Designing a minibinder against Flavobacterium isocitrate dehydrogenase

A lysine stands out at this site on Flavobacterium isocitrate dehydrogenase, carrying a positive charge between phenylalanines on a helix. Nearby, a target strand offers its backbone for pairing.

The target sequence is: MQNEKTPQKFVLIDGTFTPEEAKEVITNLLEFKVQFHNRENFSSEIRQGKGNEKSVQRRDQLLKTKDNFTDFIAGIPSGQPLHIQSVIHIELDVCSAI

Our 86-residue binder starts as: MKILRIIDDIEITAKDKTMTIQLVDEFEDGTEYEAAKEFLRGLIEAAKESVLSALSDLDESEKKNEAKSYEQLAKDAIEAVEELLN

Structure prediction before any mutation:
């Protein structure tokens, strides 16, 4: 039976920016995510005496991505417009136990 | 076991150069599901603040409309999470 699907994507950003503006926007998003995972890791240390390994991995990935993005932006001439599209997808993956 | 994934696909295009970024955040149980909603709410707020700050040329009416669009986006996204977890 066909059911109405829950919306699966949400456009977070769709716009044109200067390199300086794009750097601000993307870096702030990455830093938000880094801070979220720092907070989760710190809470795990307080409550359980050890960090949250998943959050540490996510933070490290985000810092690497930030470095890669910084390198990408550095190669773009000042004043050249950039288009940014950020789309959020939300899924629930049901993993059957064996 | 149900894994809630919030996936952020970012495409950045400059003339003939493109960078793509995919960021995945996973949430695995009831306690993490509440954190996922807070994460999503915070992410959308961070995007709003960053976009409005970066686009300083917008007048007050344009800023208000953009902020309202982000408020609706947050509502829709949270509702989608709640429906998936229902």
């Amino acid at each position: 039976m066909q059911n109405e699907k829950t919306p699966q994507k949400f456009v977070l950003i769709d716009g044109t920016f200067t390199p300086e503006e794009a750097k601000e926007v993307i870096t702030n998003l990455l830093e938000f995510k880094v801070q979220f995972h720092n907070r989760e890791n710190f809470s795990s240390e307080i409550r359980q005496g050890k960090g949250n390994e998943k959050s540490v991995q996510r933070r490290d990935q985000l810092l690497k991505t930030k470095d890669n993005f910084t390198d990408f932006i550095a190669g773009i001439p000042s004043g050249q417009p950039l288009h940014i599209q950020s789309v959020i997808h939300i899924e629930l993956d049901v993993c059957s136990a064996i | 076991m149900k894994i809630l994934r919030i996936i952020d696909d970012i495409e950045i295009t400059a003339k003939d150069k493109t960078m793509t970024i995919q960021l995945v955040d996973e949430f695995e149980d009831g306690t993490e599901y509440e954190a996922a909603k807070e994460f999503l709410r915070g992410l959308i707020e961070a995007a709003k603040e960053s976009v409005l700050s970066a686009l300083s040329d917008l007048d007050e009416s344009e800023k208000k409309n953009e902020a309202k669009s982000y408020e609706q986006l947050a509502k829709d996204a949270i509702e989608a999470v709640e429906e998936l977890l229902n």

That lysine is target Lys33. The binder's first strand pairs with the target from His83 to Cys95, while its second strand and two helices cover the neighbouring surface. All structures and binding effects here come from computation, not experiment. Each mutant is made from, and compared with, the template, meaning the best design so far. Edits always refer to the binder.

Q: Binder loop residue Lys15 grazes target Gln80. In the first helix, Glu32 forms a salt bridge with target Lys54, and Leu40 brushes target Ile88 and Ile90. What is your best estimate: does combining K15D, E32D and L40Q strengthen, weaken or preserve binding?

A: Preserves it, by this prediction, and the template stays. Asp15 and Gln40 make only light contact, while the shorter Asp32 loses the salt bridge, which therefore seems dispensable.

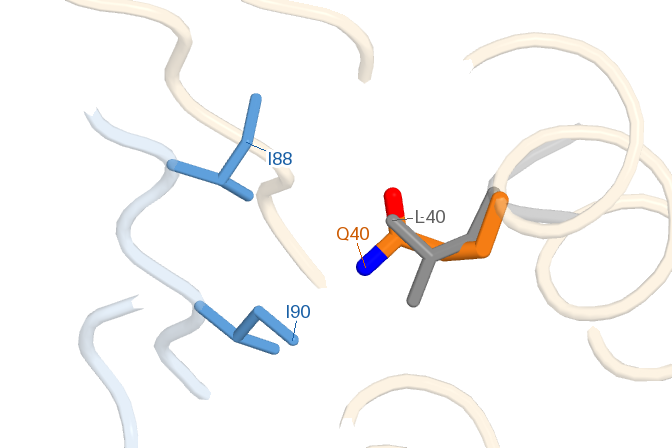
L40Q beside target Ile88 and Ile90, with the old side chain gray, the new one orange and target residues blue. These views use one predicted model apiece and draw its polar contacts as dashes; some don't hold up in repeat predictions, and the text doesn't count them.

Q: First-strand Ala14 rests on target Ile76 and Leu82, Lys15 skims target Gln80, and second-helix Ala80 meets target Phe10. Can you help me understand how A14V, K15R and A80Y affect recognition?

A: Predicted recognition looks essentially the same, so none is kept. Val14 and Arg15 lean on target Gln80, and Tyr80 adds target Gln8 and Ile90. Binder Ile12 and Asp76 lose packing, perhaps offsetting this.

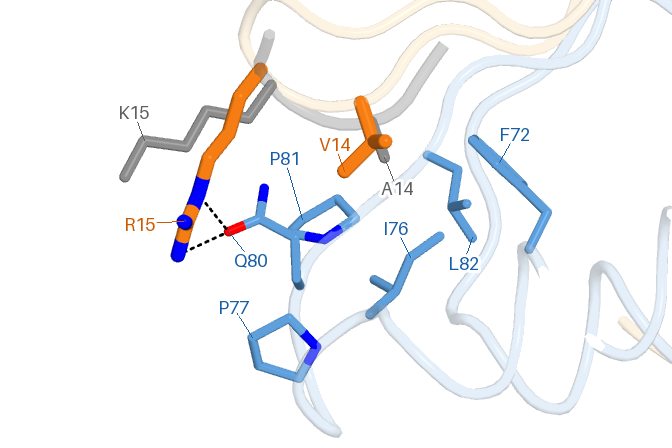
A14V and K15R near target Ile76, Gln80 and Leu82.

Q: Second-strand Ile21 touches target Thr65, first-helix Ile44 touches target Leu12, and second-helix Leu84 lies across target Ile90 to Leu92. Gain, loss or no change from I21V, I44F and L84F?

A: No real change is predicted, and the template stands. Val21 adds target Phe69 and Phe44 adds target Phe10, while Phe84 leaves target Glu91. These hydrophobic patches may be adequately covered already.

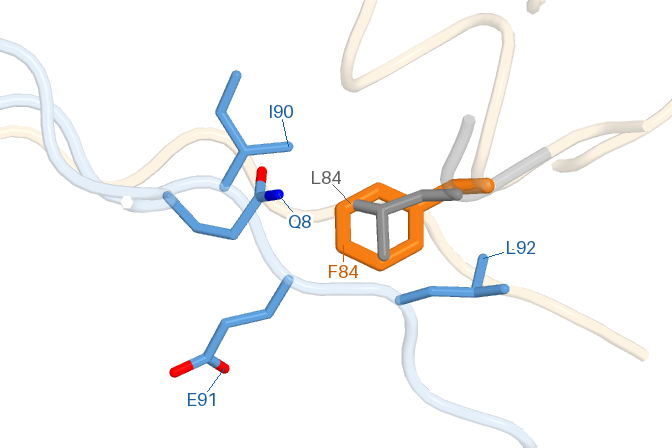
L84F with target Gln8, Ile90, Glu91 and Leu92.

Q: First-strand Arg5 pairs with the backbone of target Glu91 and bridges to target Asp93. Second-strand Val24 bonds through its backbone to target Arg58, and first-helix Ala35 grazes target Phe36. Is the effect of R5K, V24I and A35Q on affinity positive, negative or null?

A: Null, as computed, so we keep the template. Lys5 retains the charge and salt bridge, the backbone bonds survive, and Gln35 stays peripheral, which probably explains the tie.

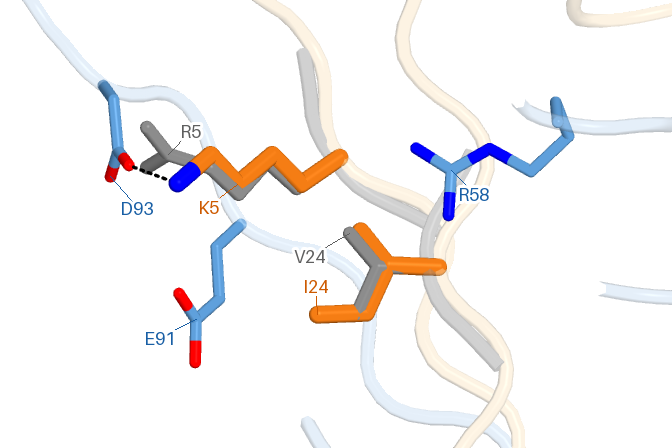
R5K and V24I with target Arg58, Glu91 and Asp93.

Q: In the first strand, Ile3 pairs with target Asp93, while Asp8 hydrogen-bonds to target Ser86 and touches target Ile88. First-helix Leu43 sits against target Leu12, Phe32 and Lys33. Would I3T, D8E and L43Y be worth keeping?

A: Yes, predicted binding improves, and this becomes the template. Thr3 preserves the pairing, Glu8 adds a salt bridge to target Lys33, and Tyr43 extends to target Leu29 and Ile88. The longer acid and larger ring plausibly span gaps, though we cannot credit any edit alone.

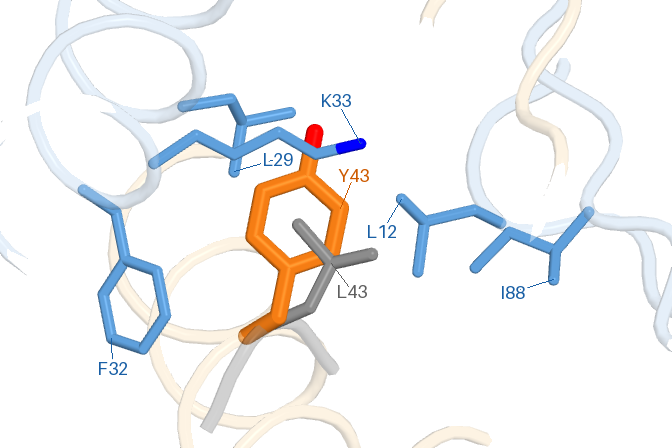
L43Y among target Leu12, Leu29, Phe32, Lys33 and Ile88.

Q: First-strand Asp9 pairs with target Val87 and hydrogen-bonds to target His89, while second-strand Thr18 hardly reaches target Phe72. Do you estimate that D9E with T18V strengthens, weakens or preserves binding?

A: Preserves it, by this computed estimate, and neither edit is kept. Glu9 retains the pairing but drops the histidine bond, suggesting that bond matters little. Val18 remains marginal.

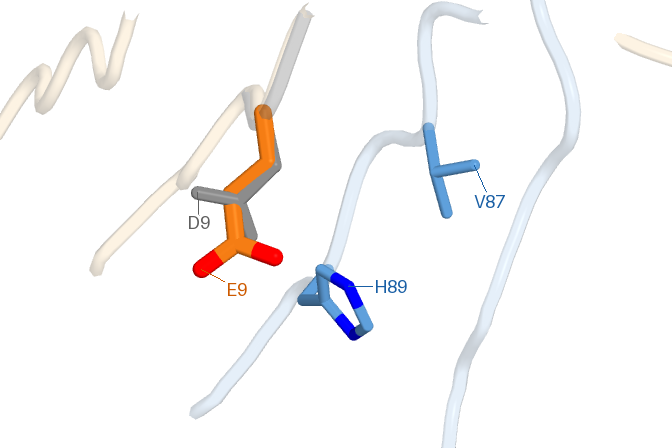
D9E beside target Val87 and His89.

Q: Binder Glu8 engages target Lys33, Ser86 and Ile88, and first-helix Ala47 nestles against target Leu12 and Leu29. I wonder, what do E8K and A47K do to recognition?

A: Predicted recognition suffers greatly, and the template stays. Lys8 loses the salt bridge and serine bond, and puts a positive charge beside target Lys33. Lys47 adds target Ile13 but brings charge into a hydrophobic patch. Repulsion and the cost of burying charge could both contribute.

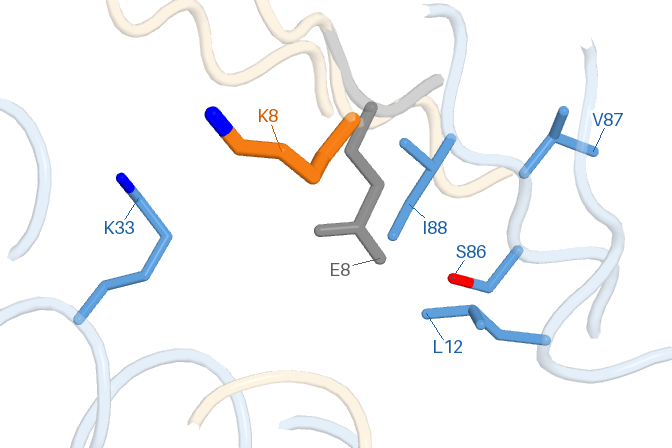
E8K near target Lys33, Ser86 and Ile88.

Q: First-helix Tyr33 of the binder brushes target Leu92. In the second helix, Leu73 covers target Phe10 and Leu12, and Ala80 also meets that phenylalanine. Gain, loss or no change from Y33W, L73K and A80L?

A: No appreciable change in modelled binding, so the template holds. Trp33 stays peripheral, Lys73 trades packing on target Leu12 for bonds to the backbone of target Val11 and Leu12, and Leu80 shifts to target Gln8 and Ile90. The exchanges may balance.

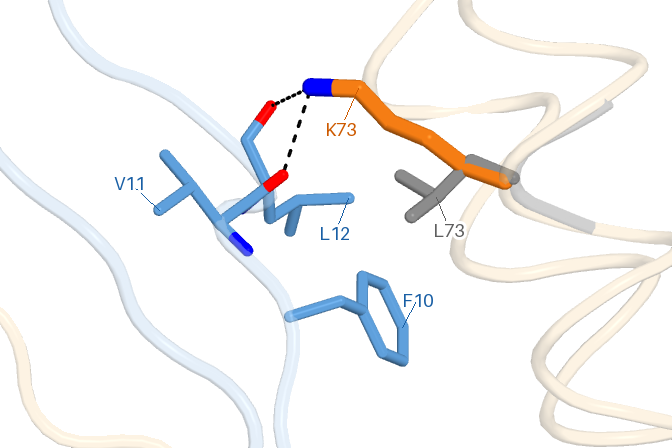
L73K with target Phe10, Val11 and Leu12.

Q: First-strand Thr13 pairs with target His83, second-strand Asp25 engages target Lys33 and His37, and loop residue Leu55 touches target Phe17. Is the effect of T13E, D25E and L55N on affinity positive, negative or null?

A: Null in the prediction, and nothing carries forward. Glu13 and Glu25 keep their predecessors' bonds. Asn55 has no stable partner, so that loop contact appears to contribute little.

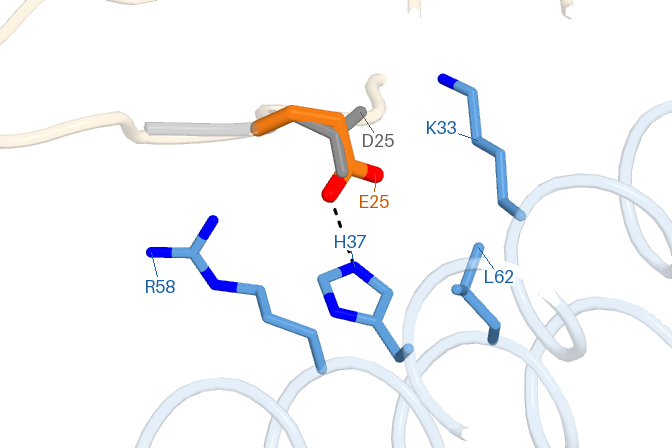
D25E near target Lys33, His37 and Arg58.

Q: First-strand Ile7 pairs with target His89 and leans on target Glu91. Second-strand Leu23 fits against target Leu30, Lys33 and Leu62. If we adopt I7T and L23G, are they worth keeping?

A: Yes, computed binding improves, and we have a new template. Thr7 keeps only the pairing, and Gly23 scarcely reaches target Arg58. However, binder Asp25 now bridges to that arginine in place of target Lys33, binder Ile12 regains target Ile26, and binder Leu40 settles on target Ile90. Removing bulk may let neighbours fit better, but the contacts do not fully explain the gain.

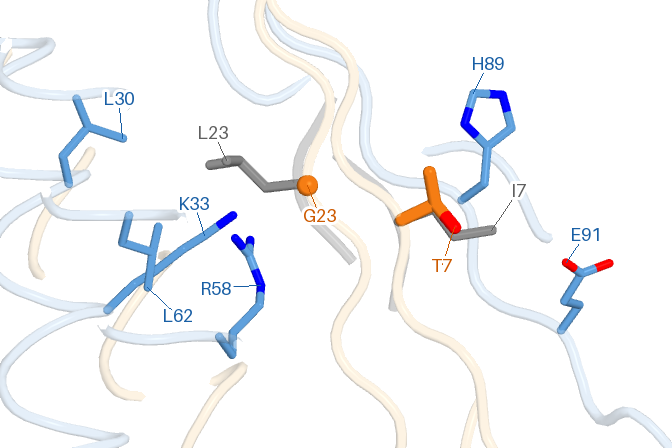
I7T and L23G with target Leu30, Lys33, Arg58, Leu62, His89 and Glu91.

Q: Binder Glu8 bridges to target Lys33, and binder Asp25 holds target His37 and Arg58. By your best estimate, does E8L with D25K strengthen, weaken or preserve binding?

A: Weakens it, by this prediction, so the acids stay. Leu8 touches target Lys33 and Ile88 without a salt bridge, while Lys25 meets target Phe36 and sits near the like charge of target Arg58. Lost charge complementarity is the likely cause, though we cannot divide it between the edits.

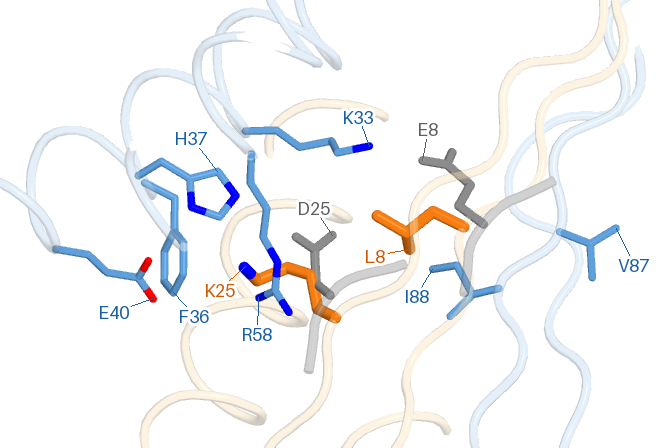
E8L and D25K with target Lys33, Phe36, His37, Arg58 and Ile88.

Q: Along the first strand, Leu4 touches target Leu92, Arg5 now bridges to target Glu91 and Asp93, and Glu11 pairs with target Gln85. Can you help me work out how L4N, R5Y and E11N affect recognition?

A: Modelled recognition suffers, and the template stands. Asn4 adds a bond to the backbone of target Asp93, and Asn11 stays paired. Tyr5 meets target Val94 but forfeits the salt bridges, and binder Thr3 loses its pairing. Those losses may outweigh the additions.

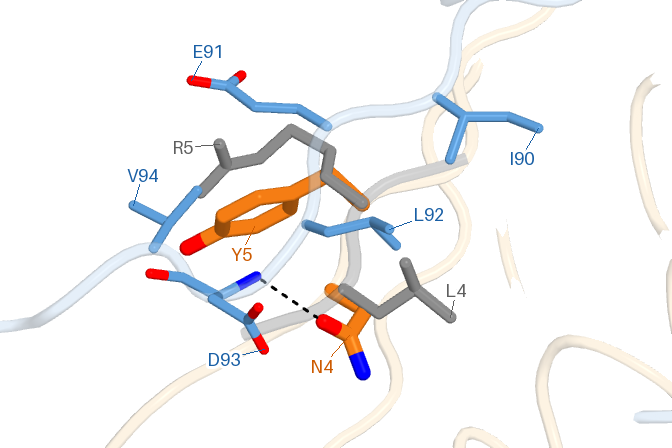
R5Y and L4N along target Ile90 to Val94.

Q: Binder Glu11 pairs with target Gln85, while first-helix Ser50 touches target Val25 and hydrogen-bonds to target Asn28. Gain, loss or no change from E11H and S50V?

A: Essentially no predicted change, and neither is adopted. His11 stays paired, and Val50 lies against target Glu24, Val25, Asn28 and Leu29. Broader packing may compensate for the missing hydrogen bond.

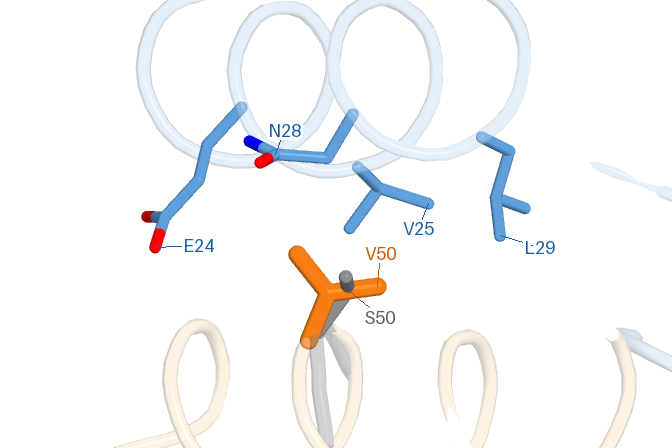
S50V among target Glu24, Val25, Asn28 and Leu29.

Q: In the second strand, Lys17 lies on target Phe72 and bonds to the backbone of target Gly75, while Glu26 bonds through its own backbone to target Lys54. First-helix Gly42 skims target Phe32. Is the effect of K17E, E26R and G42A on affinity positive, negative or null?

A: Null, as modelled, leaving the template unchanged. Glu17 keeps only the packing, Arg26 keeps its bond, and Ala42 rests on target Phe32. These charge reversals are probably tolerated because neither breaks a salt bridge to the target.

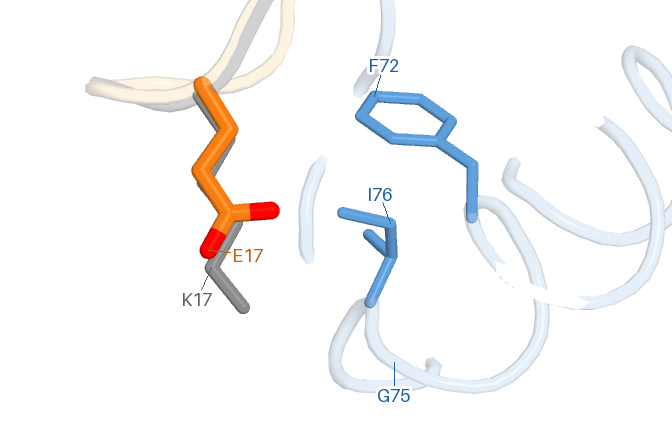
K17E beside target Phe72, Gly75 and Ile76.

Q: Binder Ala14 contacts target Ile76 and Leu82, and binder Leu55 contacts target Phe17. Would A14V and L55R be worth keeping?

A: Not especially; predicted binding barely changes, so we leave them. Val14 again adds target Gln80, and Arg55 still lies against the phenylalanine. Both positions seem permissive.

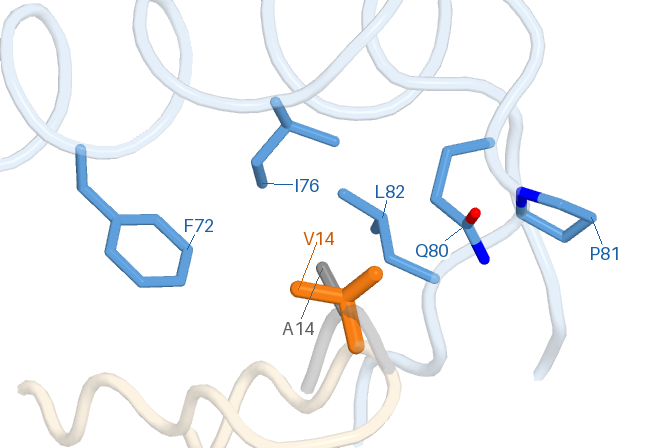
A14V near target Ile76, Gln80 and Leu82.

Q: Binder Glu11 pairs with target Gln85, Lys15 grazes target Gln80, and second-helix Ala77 touches target Phe10. Would you estimate that E11D, K15R and A77L strengthen, weaken or preserve binding?

A: They preserve it, by this prediction, and the template stays. Asp11 and Arg15 behave like their predecessors, while Leu77 adds target Ile88 and Ile90. Salt bridges lost by binder Arg5 and Glu32 might offset that packing, though the contacts do not settle it.

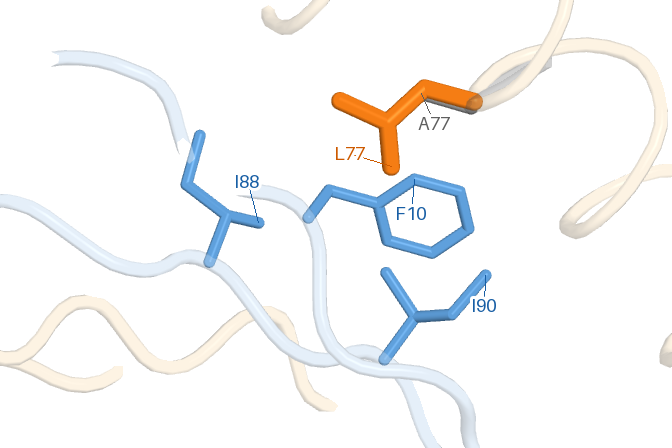
A77L with target Phe10, Ile88 and Ile90.

The best design overall carries I3T, I7T, D8E, L23G and L43Y. It is predicted to bind better than the start, and its interface is modelled with confidence.

Its sequence is: MKTLRITEDIEITAKDKTMTIQGVDEFEDGTEYEAAKEFLRGYIEAAKESVLSALSDLDESEKKNEAKSYEQLAKDAIEAVEELLN

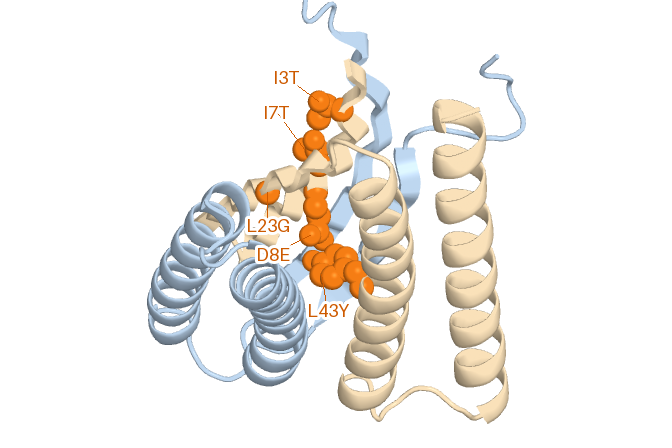
The whole final complex, with the target pale blue, the binder pale orange and side chains that differ from the start as orange spheres.

So what does this target want? The predictions favor a binder strand paired along target His83 to Cys95, with freedom of side chain at binder positions 9, 11 and 13. They favor matched charges: glutamate at binder position 8 for target Lys33, an acid at 25 near target His37 and Arg58, and arginine or lysine at 5 for target Asp93.

They also favor tyrosine at binder position 43, against the hydrophobic patch beside target Lys33, and glycine at 23 with threonine at 7, although each is tested only alongside other edits. Extra bulk at binder positions 14, 44, 77, 80 and 84 brings no evident predicted benefit. What the predictions suggest avoiding is losing the matched charges, putting lysine at binder position 8 or 25 opposite the target's own positive residues, or pushing a charge into the hydrophobic contact at binder position 47.